The target is the glycan binding protein Y3-like domain-containing protein from Monilinia vaccinii-corymbosi.

Target sequence, possibly one domain of the protein: MKLFNLSIFTVLSLTSSTAHADCFTTGYVGVPSLAYNQIEKICGEDLAGNLAINLSKGKCLPLQSFHYDFTIYNLKKGQNSLSVGDCVAYMKKQIACSRGGDTSYSNIGWRFVADPNAGDCLH

Starting binder, a nanobody, with both chains numbered sequentially: QVQLQESGGGLVQAGGSLRLSCKASGITSGIRRMTWYRQAPGKERELVALINFFGSTKTVDSVKGRFTISRDNVQNTVYLEMNNLKPEDTAVYYCNAKVHGFEPQYWGQGTQVTVSS

Computed backbone of the complex, before any changes:
């Protein structure tokens, strides 16, 4: 006499694979691949490094019909240092949001914004 | 939910100076750009100067070298320092804010600048 083999199929809900980013739900739809190609240069040249208390840094990336605004904010109560690697990794999480994202990471004391907008960097 | 209040306008003689202020209040997180516009009677509203949240600025050619835009992020205030004023600078000056991730713009009520000859 063979026993009932109870096959338990657990349907695992796919958790969001947007690795801890607060995505904008409205606004201009960007093109992540175009921003990905440039973010290592922007982080290395413009964003990474030391930033004093209460300061932010930003860079506009012009793309023909639109642009991305990238901004970092120091959240520590003193000077904070951002590596190029961390700048790239965390900014890519914002870029992966189709309309951009704005996420604070208290564990590293940084806020990252990637924000696609219509027009050139001056609009 | 951003409210903008302009101040600092008035009557000034040609060659004089004024400093306009635009204070933002309400939910101001995410303001990415503050812009001064002006509108003279019978004309379209025109951009004068802007400042991005990360400090980049632009001024239009007609006021370049005379007007300077700056900001104070602690007080959520943007300034327009206007020097060597001319009668053609006479207009209502409006402050405008754009926020990250949202398309809507927020406008102040405007402040009158009158430059007499």
């Amino acid at each position: 006499m063979k026993l009932f083999n109870l096959s338990i199929f657990t349907v695992l809900s796919l958790t969001s694979s947007t690795a801890h980013a607060d995505c904008f739900t409205t606004g201009y739809v960007g093109v992540p691949s175009l921003a990905y190609n440039q973010i290592e240069k922007i982080c290395g040249e413009d964003l990474a490094g030391n930033l004093a208390i209460n300061l932010s840094k930003g860079k506009c990336l012009p793309l023909q019909s639109f642009h991305y605004d990238f901004t970092i904010y120091n959240l520590k109560k003193g000077q904070n240092s951002l590596s190029v690697g961390d700048c790239v990794a965390y900014m890519k999480k914002q870029i992966a949001c189709s309309r951009g994202g704005d996420t604070s990471y208290s564990n590293i004391g940084w806020r990252f914004v990637a924000d696609p907008n219509a027009g050139d960097c001056l609009h | 939910q951003v409210q903008l209040q302009e101040s600092g306008g008035g009557l000034v003689q040609a060659g004089g100076s004024l400093r306009l202020s635009c204070k933002a209040s309400g939910i101001t997180s995410g303001i990415r750009r503050m812009t001064w516009y002006r509108q003279a009677p019978g004309k379209e509203r025109e951009l004068v100067a802007l400042i991005n949240f990360f400090g980049s600025t632009k001024t239009v050619d007609s006021v370049k070298g005379r007007f300077t835009i700056s900001r104070d992020n602690v007080q959520n205030t943007v300034y327009l320092e206007m020097n060597n004023l001319k009668p053609e600078d006479t207009a209502v000056y409006y402050c405008n804010a754009k926020v990250h991730g949202f398309e809507p713009q927020y406008w102040g009520q405007g402040t009158q600048v009158t430059v007499s000859s």

Every structure and every verdict on binding below comes from computation, not from an experiment.

Does the Arg32→Tyr/Phe53→Gln variant weaken binding relative to the starting binder, the first reference?

Result: Yes, it is predicted to. In the reference, the binder's Arg32, in the first binding loop (CDR1), forms salt bridges with the target's Asp69 and Asp115 and both hydrogen-bonds to and packs against Asn117. Phe53, in CDR2, packs on Thr71 and Tyr73. The model gives no reliable placement for either new side chain. A likely factor is charge: tyrosine is neutral and cannot replace arginine's salt bridges to two acids. The mutations come together, so their shares stay unknown, and the reference stays as it is.

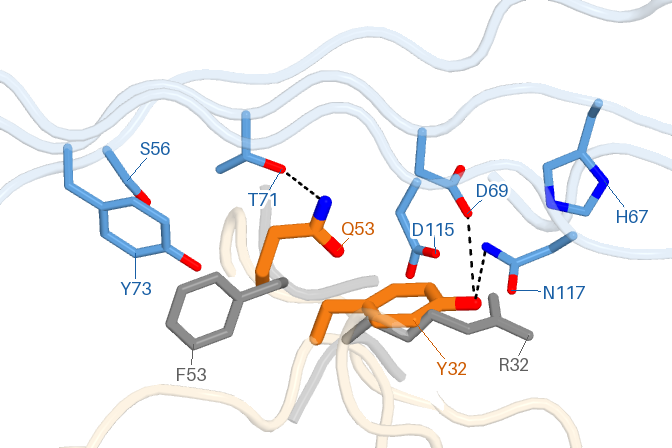
Close-up of Arg32→Tyr/Phe53→Gln, with the old side chains gray, the new ones orange and target residues including Asp69, Asp115, Asn117, Thr71 and Tyr73 blue. In every panel, a dashed line is a polar contact in that particular model; the text follows the consensus of the predictions, so the two can differ.

Answer with up, down, or flat: how does the Phe53→Ile/Gly101→Pro variant affect binding?

Result: Down, by prediction. Phe53 is the CDR2 residue that packs on the target's Thr71 and Tyr73. Gly101 sits in CDR3, where its backbone hydrogen-bonds to Thr26 and Asp115 and, backbone to backbone, to Gly27. Neither replacement is placed with any certainty. Isoleucine is nonpolar but lacks phenylalanine's aromatic ring, which may cost some of the packing, though the pair cannot be separated. The reference is unchanged.

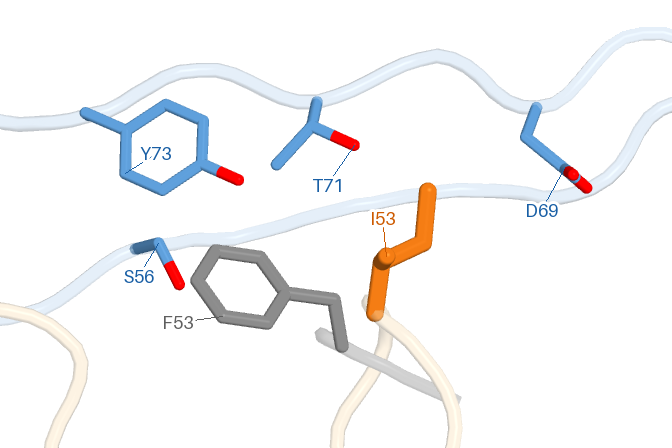
Close-up of Phe53→Ile, with the target's Ser56, Asp69, Thr71 and Tyr73.

Say we engineered Arg33→Lys into the binder. Gain, loss, or no real change in binding?

Result: No real change is predicted. Arg33, in CDR1, hydrogen-bonds to the backbone of the target's Cys121, Leu122 and His123, and packs on His123. The model does not settle where Lys33 goes, so its contacts cannot be compared directly. Lysine keeps the positive charge, which may be why the swap is tolerated. With nothing gained, the reference keeps Arg33.

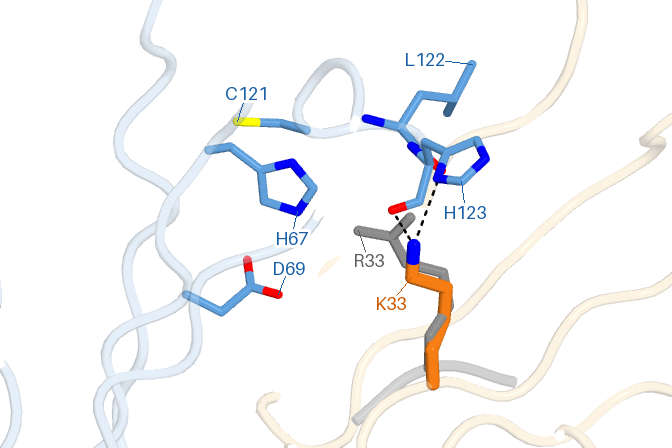
Close-up of Arg33→Lys, with the target's His67, Asp69, Cys121, Leu122 and His123.

Give me a call on Lys58→Phe: keep, cut, or indifferent?

Result: Cut; binding is predicted to worsen. Lys58 lies in CDR2 and makes only light contact with the target's Leu122 in the reference. Phe58 has no dependable modelled position. A nonpolar ring beside a leucine sounds reasonable on paper, so the contacts do not explain this loss. Lys58 stays.

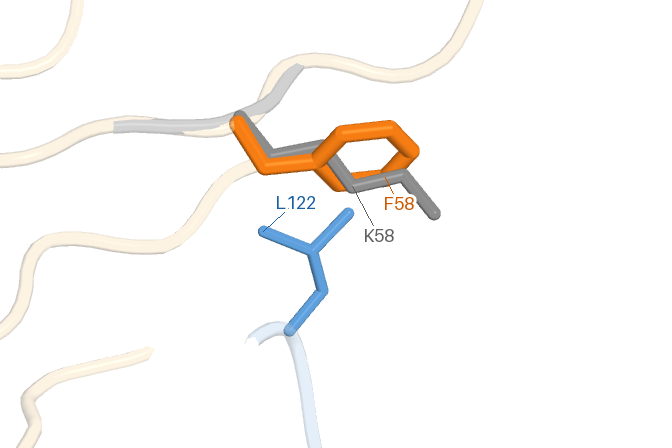
Close-up of Lys58→Phe, the variant laid onto the earlier design's pose, with the target's Leu122.

Indicate whether Arg33→Lys/Gly101→Glu raises, lowers, or preserves binding to the target.

Result: It is expected to lower it. The reference has Arg33 on the target's Cys121, Leu122 and His123, and the backbone of Gly101 bonded to Thr26, Gly27 and Asp115. Neither new residue is placed clearly. Since Arg33→Lys alone is predicted to be nearly neutral, suspicion falls on Gly101→Glu. Glutamate brings a negative charge close to the target's own acid, Asp115, a plausible source of repulsion. Both mutations are dropped.

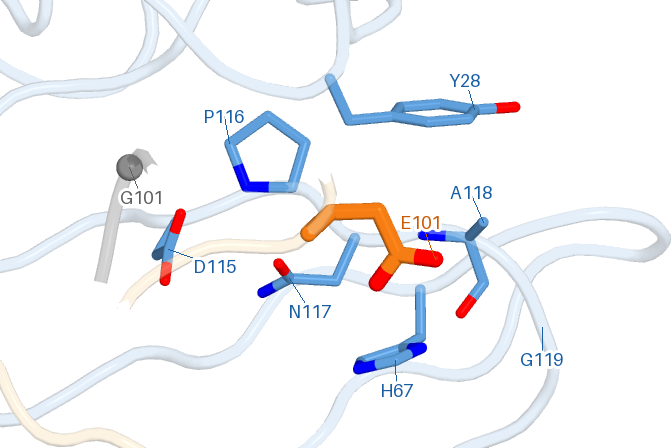
Close-up of Gly101→Glu, the variant laid onto the earlier design's pose, with target residues including Tyr28, Asp115 and Asn117.

Does the Arg33→Ile/Gly101→Pro variant weaken binding?

Result: Yes, according to the prediction. Arg33 again stands to lose its hydrogen bonds to the backbone of the target's Cys121, Leu122 and His123, while Gly101 stands to lose its backbone bonds to Thr26, Gly27 and Asp115. The model is unsure of both replacements. Isoleucine has neither the charge nor the hydrogen-bonding groups of arginine, which probably hurts, but proline arrives at the same time and may contribute. The reference carries on unaltered.

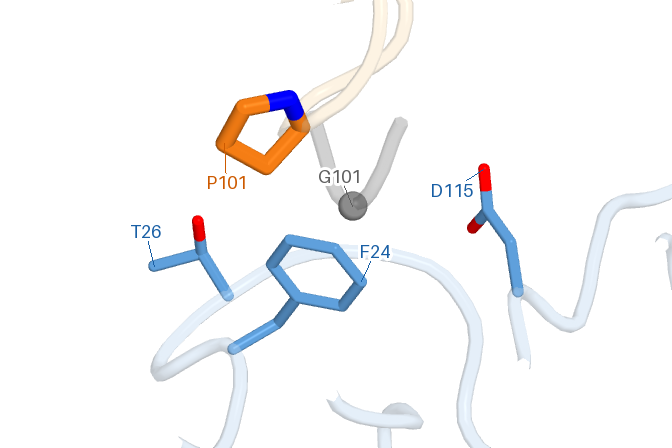
Close-up of Gly101→Pro, with the target's Phe24, Thr26 and Asp115.

Answer with up, down, or flat: how does the Ser29→Asp/Phe54→Trp variant affect binding?

Result: Up, by prediction, and plainly so. Ser29, in CDR1, has no lasting contact with the target; Asp29 comes within light touch of Arg111. In CDR2, Phe54 packs on Gly58, Lys59, Cys60 and Asp69, whereas Trp54 packs on Lys57 and Gly58. Elsewhere, the binder's Arg33 gains a salt bridge with Asp69 and Glu103 packs on Tyr28, while His100 loses a hydrogen bond to Asp115. Placing an acid near Arg111 is a sensible charge match, but the two mutations are not tested apart. Asp29 and Trp54 both carry forward in the new reference.

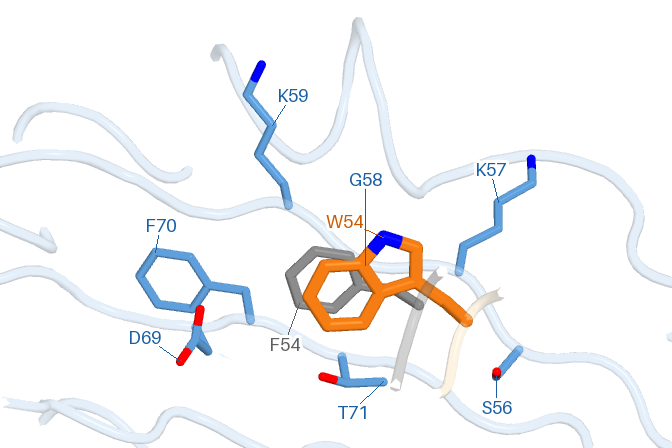
Close-up of Phe54→Trp, with target residues including Lys57, Gly58, Lys59 and Asp69.

Say we engineered Asp29→Trp/Phe102→Met into the binder. Gain, loss, or no real change in binding?

Result: Loss, and the model expects a large one. Asp29 only brushes the target's Arg111, and Phe102, in CDR3, only brushes Thr26. Neither replacement has a trustworthy modelled position. Tryptophan gives up the negative charge facing Arg111, which may matter, yet contacts this light do not account for so large a drop. The reference retains Asp29 and Phe102.

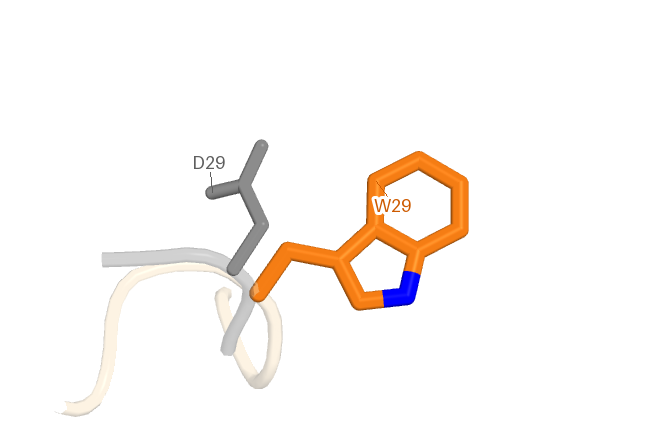
Close-up of Asp29→Trp, the variant laid onto the earlier design's pose, with no target residue close enough to be drawn.

Give me a call on Phe53→Pro: keep, cut, or indifferent?

Result: Keep; binding is predicted to improve by a large margin. In the current reference, Phe53 does little more than graze the target's Ser56; Pro53 lightly touches Ser56 and Tyr73. The whole pose shifts. The binder's Arg32 gains hydrogen bonds to Thr71 and Tyr73, but gives up its salt bridge with Asp69 and its contacts with Asn117, and now sits near the like-charged Arg111. That mixed exchange does not explain the size of the gain. Since this is a single mutation, the predicted benefit does belong to it, and Pro53 joins the reference.

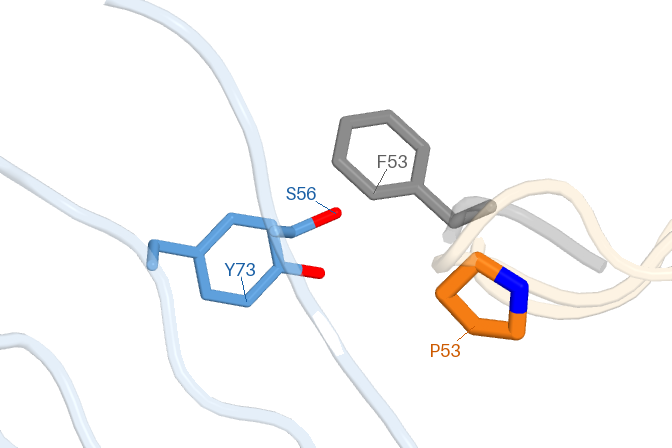
Close-up of Phe53→Pro, with the target's Ser56 and Tyr73.

Indicate whether Lys58→Phe/Glu103→Arg raises, lowers, or preserves binding to the target.

Result: It raises it, by prediction. Residue 58 packs on the target's Leu122 before and after, and residue 103, in CDR3, packs on Gly27 before and after. The visible change is at the binder's Arg32, which recovers its salt bridge with Asp69 and hydrogen bond to Asn117, and leaves Thr71, Tyr73 and the neighborhood of Arg111. Asp29 also gains a backbone hydrogen bond to Arg111. Arg32 now pairs with an opposite charge instead of facing a like one, which probably helps. Lys58→Phe looked unfavorable alone in the starting binder, so its value seems to depend on context. Phe58 and Arg103 both enter the reference.

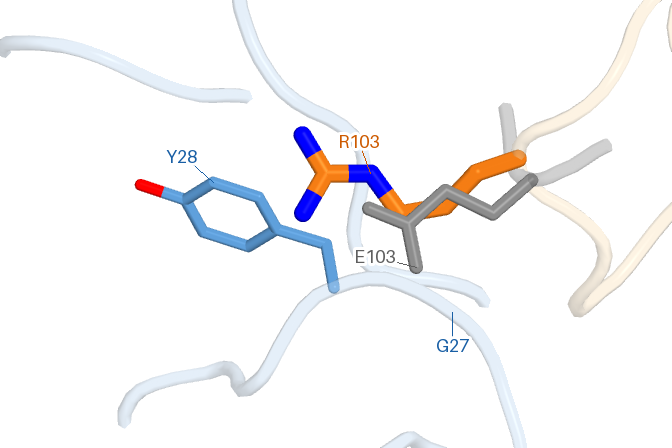
Close-up of Glu103→Arg, with the target's Gly27 and Tyr28.

Does the Gly101→Glu/Arg103→Leu variant weaken binding?

Result: Yes, and the predicted loss is large. Gly101 holds backbone hydrogen bonds to the target's Thr26 and Asp115, and Arg103 packs on Gly27. The model cannot place either new side chain convincingly. As before, a glutamate near Asp115 sets two negative charges close together, a likely problem, although the change at 103 could add to it. The reference keeps Gly101 and Arg103.

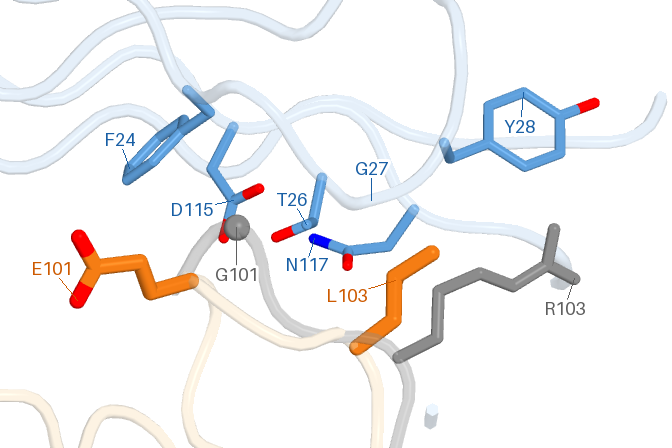
Close-up of Gly101→Glu/Arg103→Leu, the variant laid onto the earlier design's pose, with target residues including Thr26, Gly27 and Asp115.

Answer with up, down, or flat: how does the Arg33→Val/Phe58→Lys variant affect binding?

Result: Down, and far down, in the model's estimate. Arg33 now has a salt bridge with the target's Asp69, a hydrogen bond to the backbone of His123 and packing on His123; Val33 has no stable contact. Phe58 packs on Leu122, while Lys58 finds no lasting partner. Trp54 also loses its backbone hydrogen bond to Ser56. Valine, being uncharged, cannot pair with Asp69, which fits the loss, but the reversal at 58 is mixed in. Neither mutation is retained.

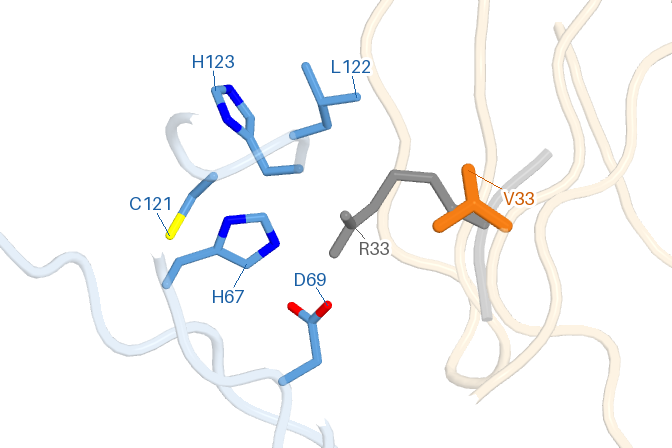
Close-up of Arg33→Val, with the target's His67, Asp69, Cys121, Leu122 and His123.

Say we engineered Arg33→Gly/Leu50→Gly into the binder. Gain, loss, or no real change in binding?

Result: Loss, predicted to be large. Arg33's contacts with the target's Asp69 and His123 vanish, as does the packing of Leu50, a CDR2 residue, on Leu122. Two neighbors let go as well: Phe58 leaves Leu122, and Lys98 leaves His123. Glycine has no side chain to offer charge or nonpolar surface, so losing both kinds of contact is unsurprising. The reference holds on to Arg33 and Leu50.

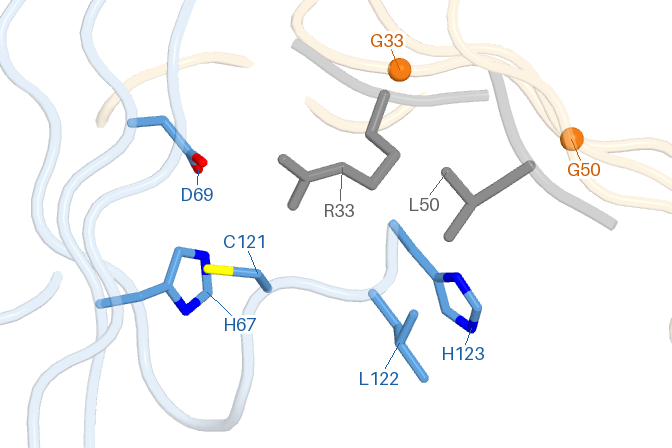
Close-up of Arg33→Gly/Leu50→Gly, with the target's His67, Asp69, Cys121, Leu122 and His123.

Give me a call on Arg32→Ile/Trp54→Asn: keep, cut, or indifferent?

Result: Cut; binding is predicted to worsen greatly. Arg32 makes salt bridges with the target's Asp69 and Asp115, contacts Asn117 and hydrogen-bonds to the backbone of His123. Trp54 packs on Lys57, Gly58, Lys59 and Thr71, and its backbone hydrogen-bonds to Ser56. Neither substitute is positioned reliably. Isoleucine cannot answer the two acids, and asparagine is small and polar where a broad aromatic ring had been; either could contribute. Arg32 and Trp54 remain.

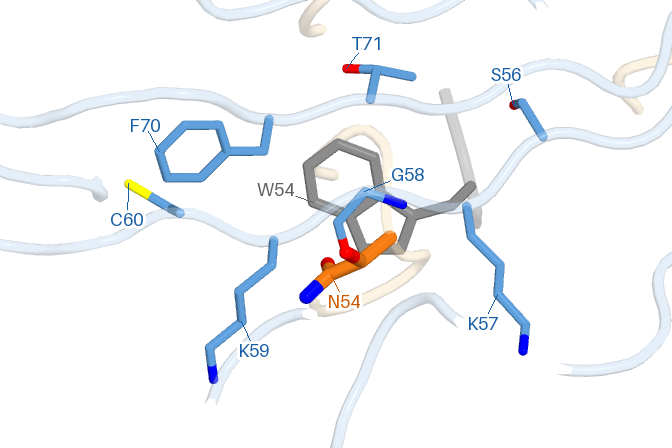
Close-up of Trp54→Asn, with target residues including Ser56, Lys57, Gly58, Lys59 and Thr71.

Indicate whether Arg103→Tyr raises, lowers, or preserves binding to the target.

Result: The prediction is that it lowers it. Arg103 packs on the target's Gly27, while Tyr103 has no lasting contact, and the pose shifts. Arg32 loses its salt bridge with Asp69 and hydrogen bond to Asn117, gains one to Thr71 and again lies near Arg111. Asp29 loses its backbone bond to Arg111, although Trp54 now packs on Ser56. Arg32 trading an acid for a like charge is a reasonable explanation. This mutation stands alone, so the predicted loss is its own, and Arg103 stays.

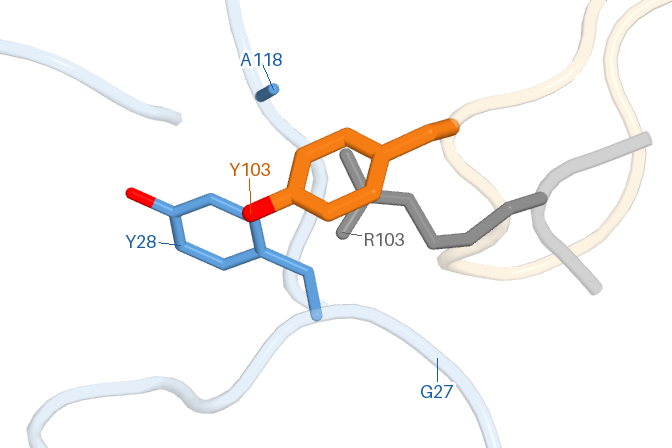
Close-up of Arg103→Tyr, with the target's Gly27, Tyr28 and Ala118.

Does the Leu50→Met/Trp54→Ile variant weaken binding?

Result: Yes, severely, by the model's reckoning. Leu50 packs on the target's Leu122, and Trp54 covers Lys57, Gly58, Lys59 and Thr71. The modelled positions of Met50 and Ile54 are not dependable. Methionine is also nonpolar, so the smaller, non-aromatic isoleucine at 54 may be the greater cost, but the pair leaves that open. The reference is kept intact.

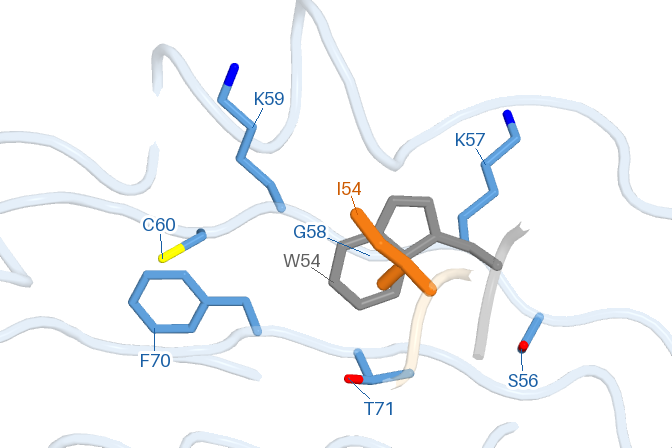
Close-up of Trp54→Ile, with target residues including Ser56, Lys57, Gly58, Lys59 and Thr71.

Answer with up, down, or flat: how does the Arg32→Lys/Leu50→Phe variant affect binding?

Result: Down, with a large predicted loss. Lys32 keeps the salt bridges with the target's Asp69 and Asp115 and the hydrogen bond to Asn117, but loses the packing on Asn117 and the bond to the backbone of His123. Phe50 still packs on Leu122. Around them, Arg33 loses its salt bridge with Asp69 and its packing on His123, and Trp54 comes off Lys59. Phenylalanine is bulkier than leucine and may disturb these neighbors, though lysine's part cannot be ruled out. The reference keeps Arg32 and Leu50.

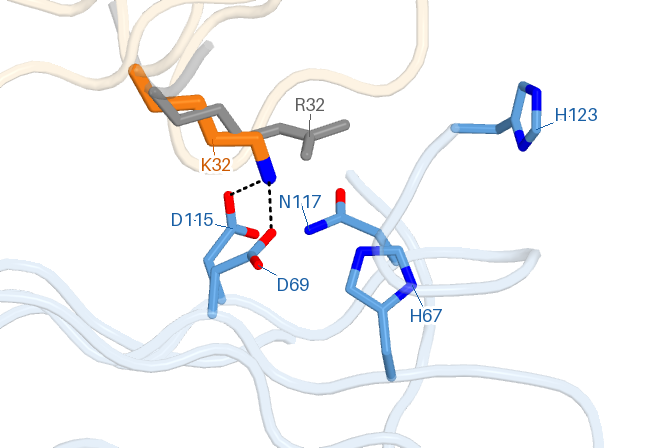
Close-up of Arg32→Lys, with the target's His67, Asp69, Asp115, Asn117 and His123.

Which design is best overall, then? It is the reference set by Lys58→Phe/Glu103→Arg, which carries Asp29, Pro53, Trp54, Phe58 and Arg103 and is predicted to bind far better than the starting binder.

Final binder sequence: QVQLQESGGGLVQAGGSLRLSCKASGITDGIRRMTWYRQAPGKERELVALINPWGSTFTVDSVKGRFTISRDNVQNTVYLEMNNLKPEDTAVYYCNAKVHGFRPQYWGQGTQVTVSS

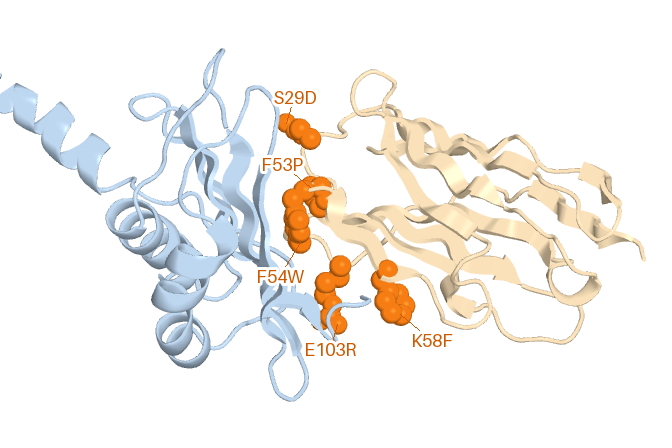
The whole final complex, with the target pale blue, the binder pale orange and the side chains that differ from the start shown as orange spheres.

What does this target want from a binder? The predictions favor positive charge in CDR1, facing the target's Asp69 and Asp115. Arginine at 32 is the safest choice: tyrosine, isoleucine and even lysine all appear in weaker variants, though always beside a second mutation. Position 33 also seems to want a positive charge. Lysine alone is nearly neutral there in the starting binder, while isoleucine, valine and glycine occur only in losing pairs. Asp29 suits the neighborhood of Arg111, though its own contribution is never isolated.

In CDR2, the predictions favor a broad aromatic side chain at 54, over Lys57, Gly58, Lys59 and Thr71, and nonpolar side chains at 50 and 58, against Leu122. Leucine is the best residue seen at 50. Phenylalanine at 58 belongs to the best design, yet looks unfavorable alone in the starting binder, so it should be judged in context. Proline at 53 has the clearest individual support, even though its contacts do not reveal why.

In CDR3, glycine at 101 is worth keeping for its backbone bonds to Thr26 and Asp115; glutamate and proline there appear only in weaker variants. Arginine at 103 is favored over tyrosine in a direct comparison. The main things to avoid are losing positive charge opposite Asp69 and Asp115, adding negative charge beside Asp115, and stripping nonpolar surface from the Leu122 contact. All of this remains a set of predictions until binding is measured.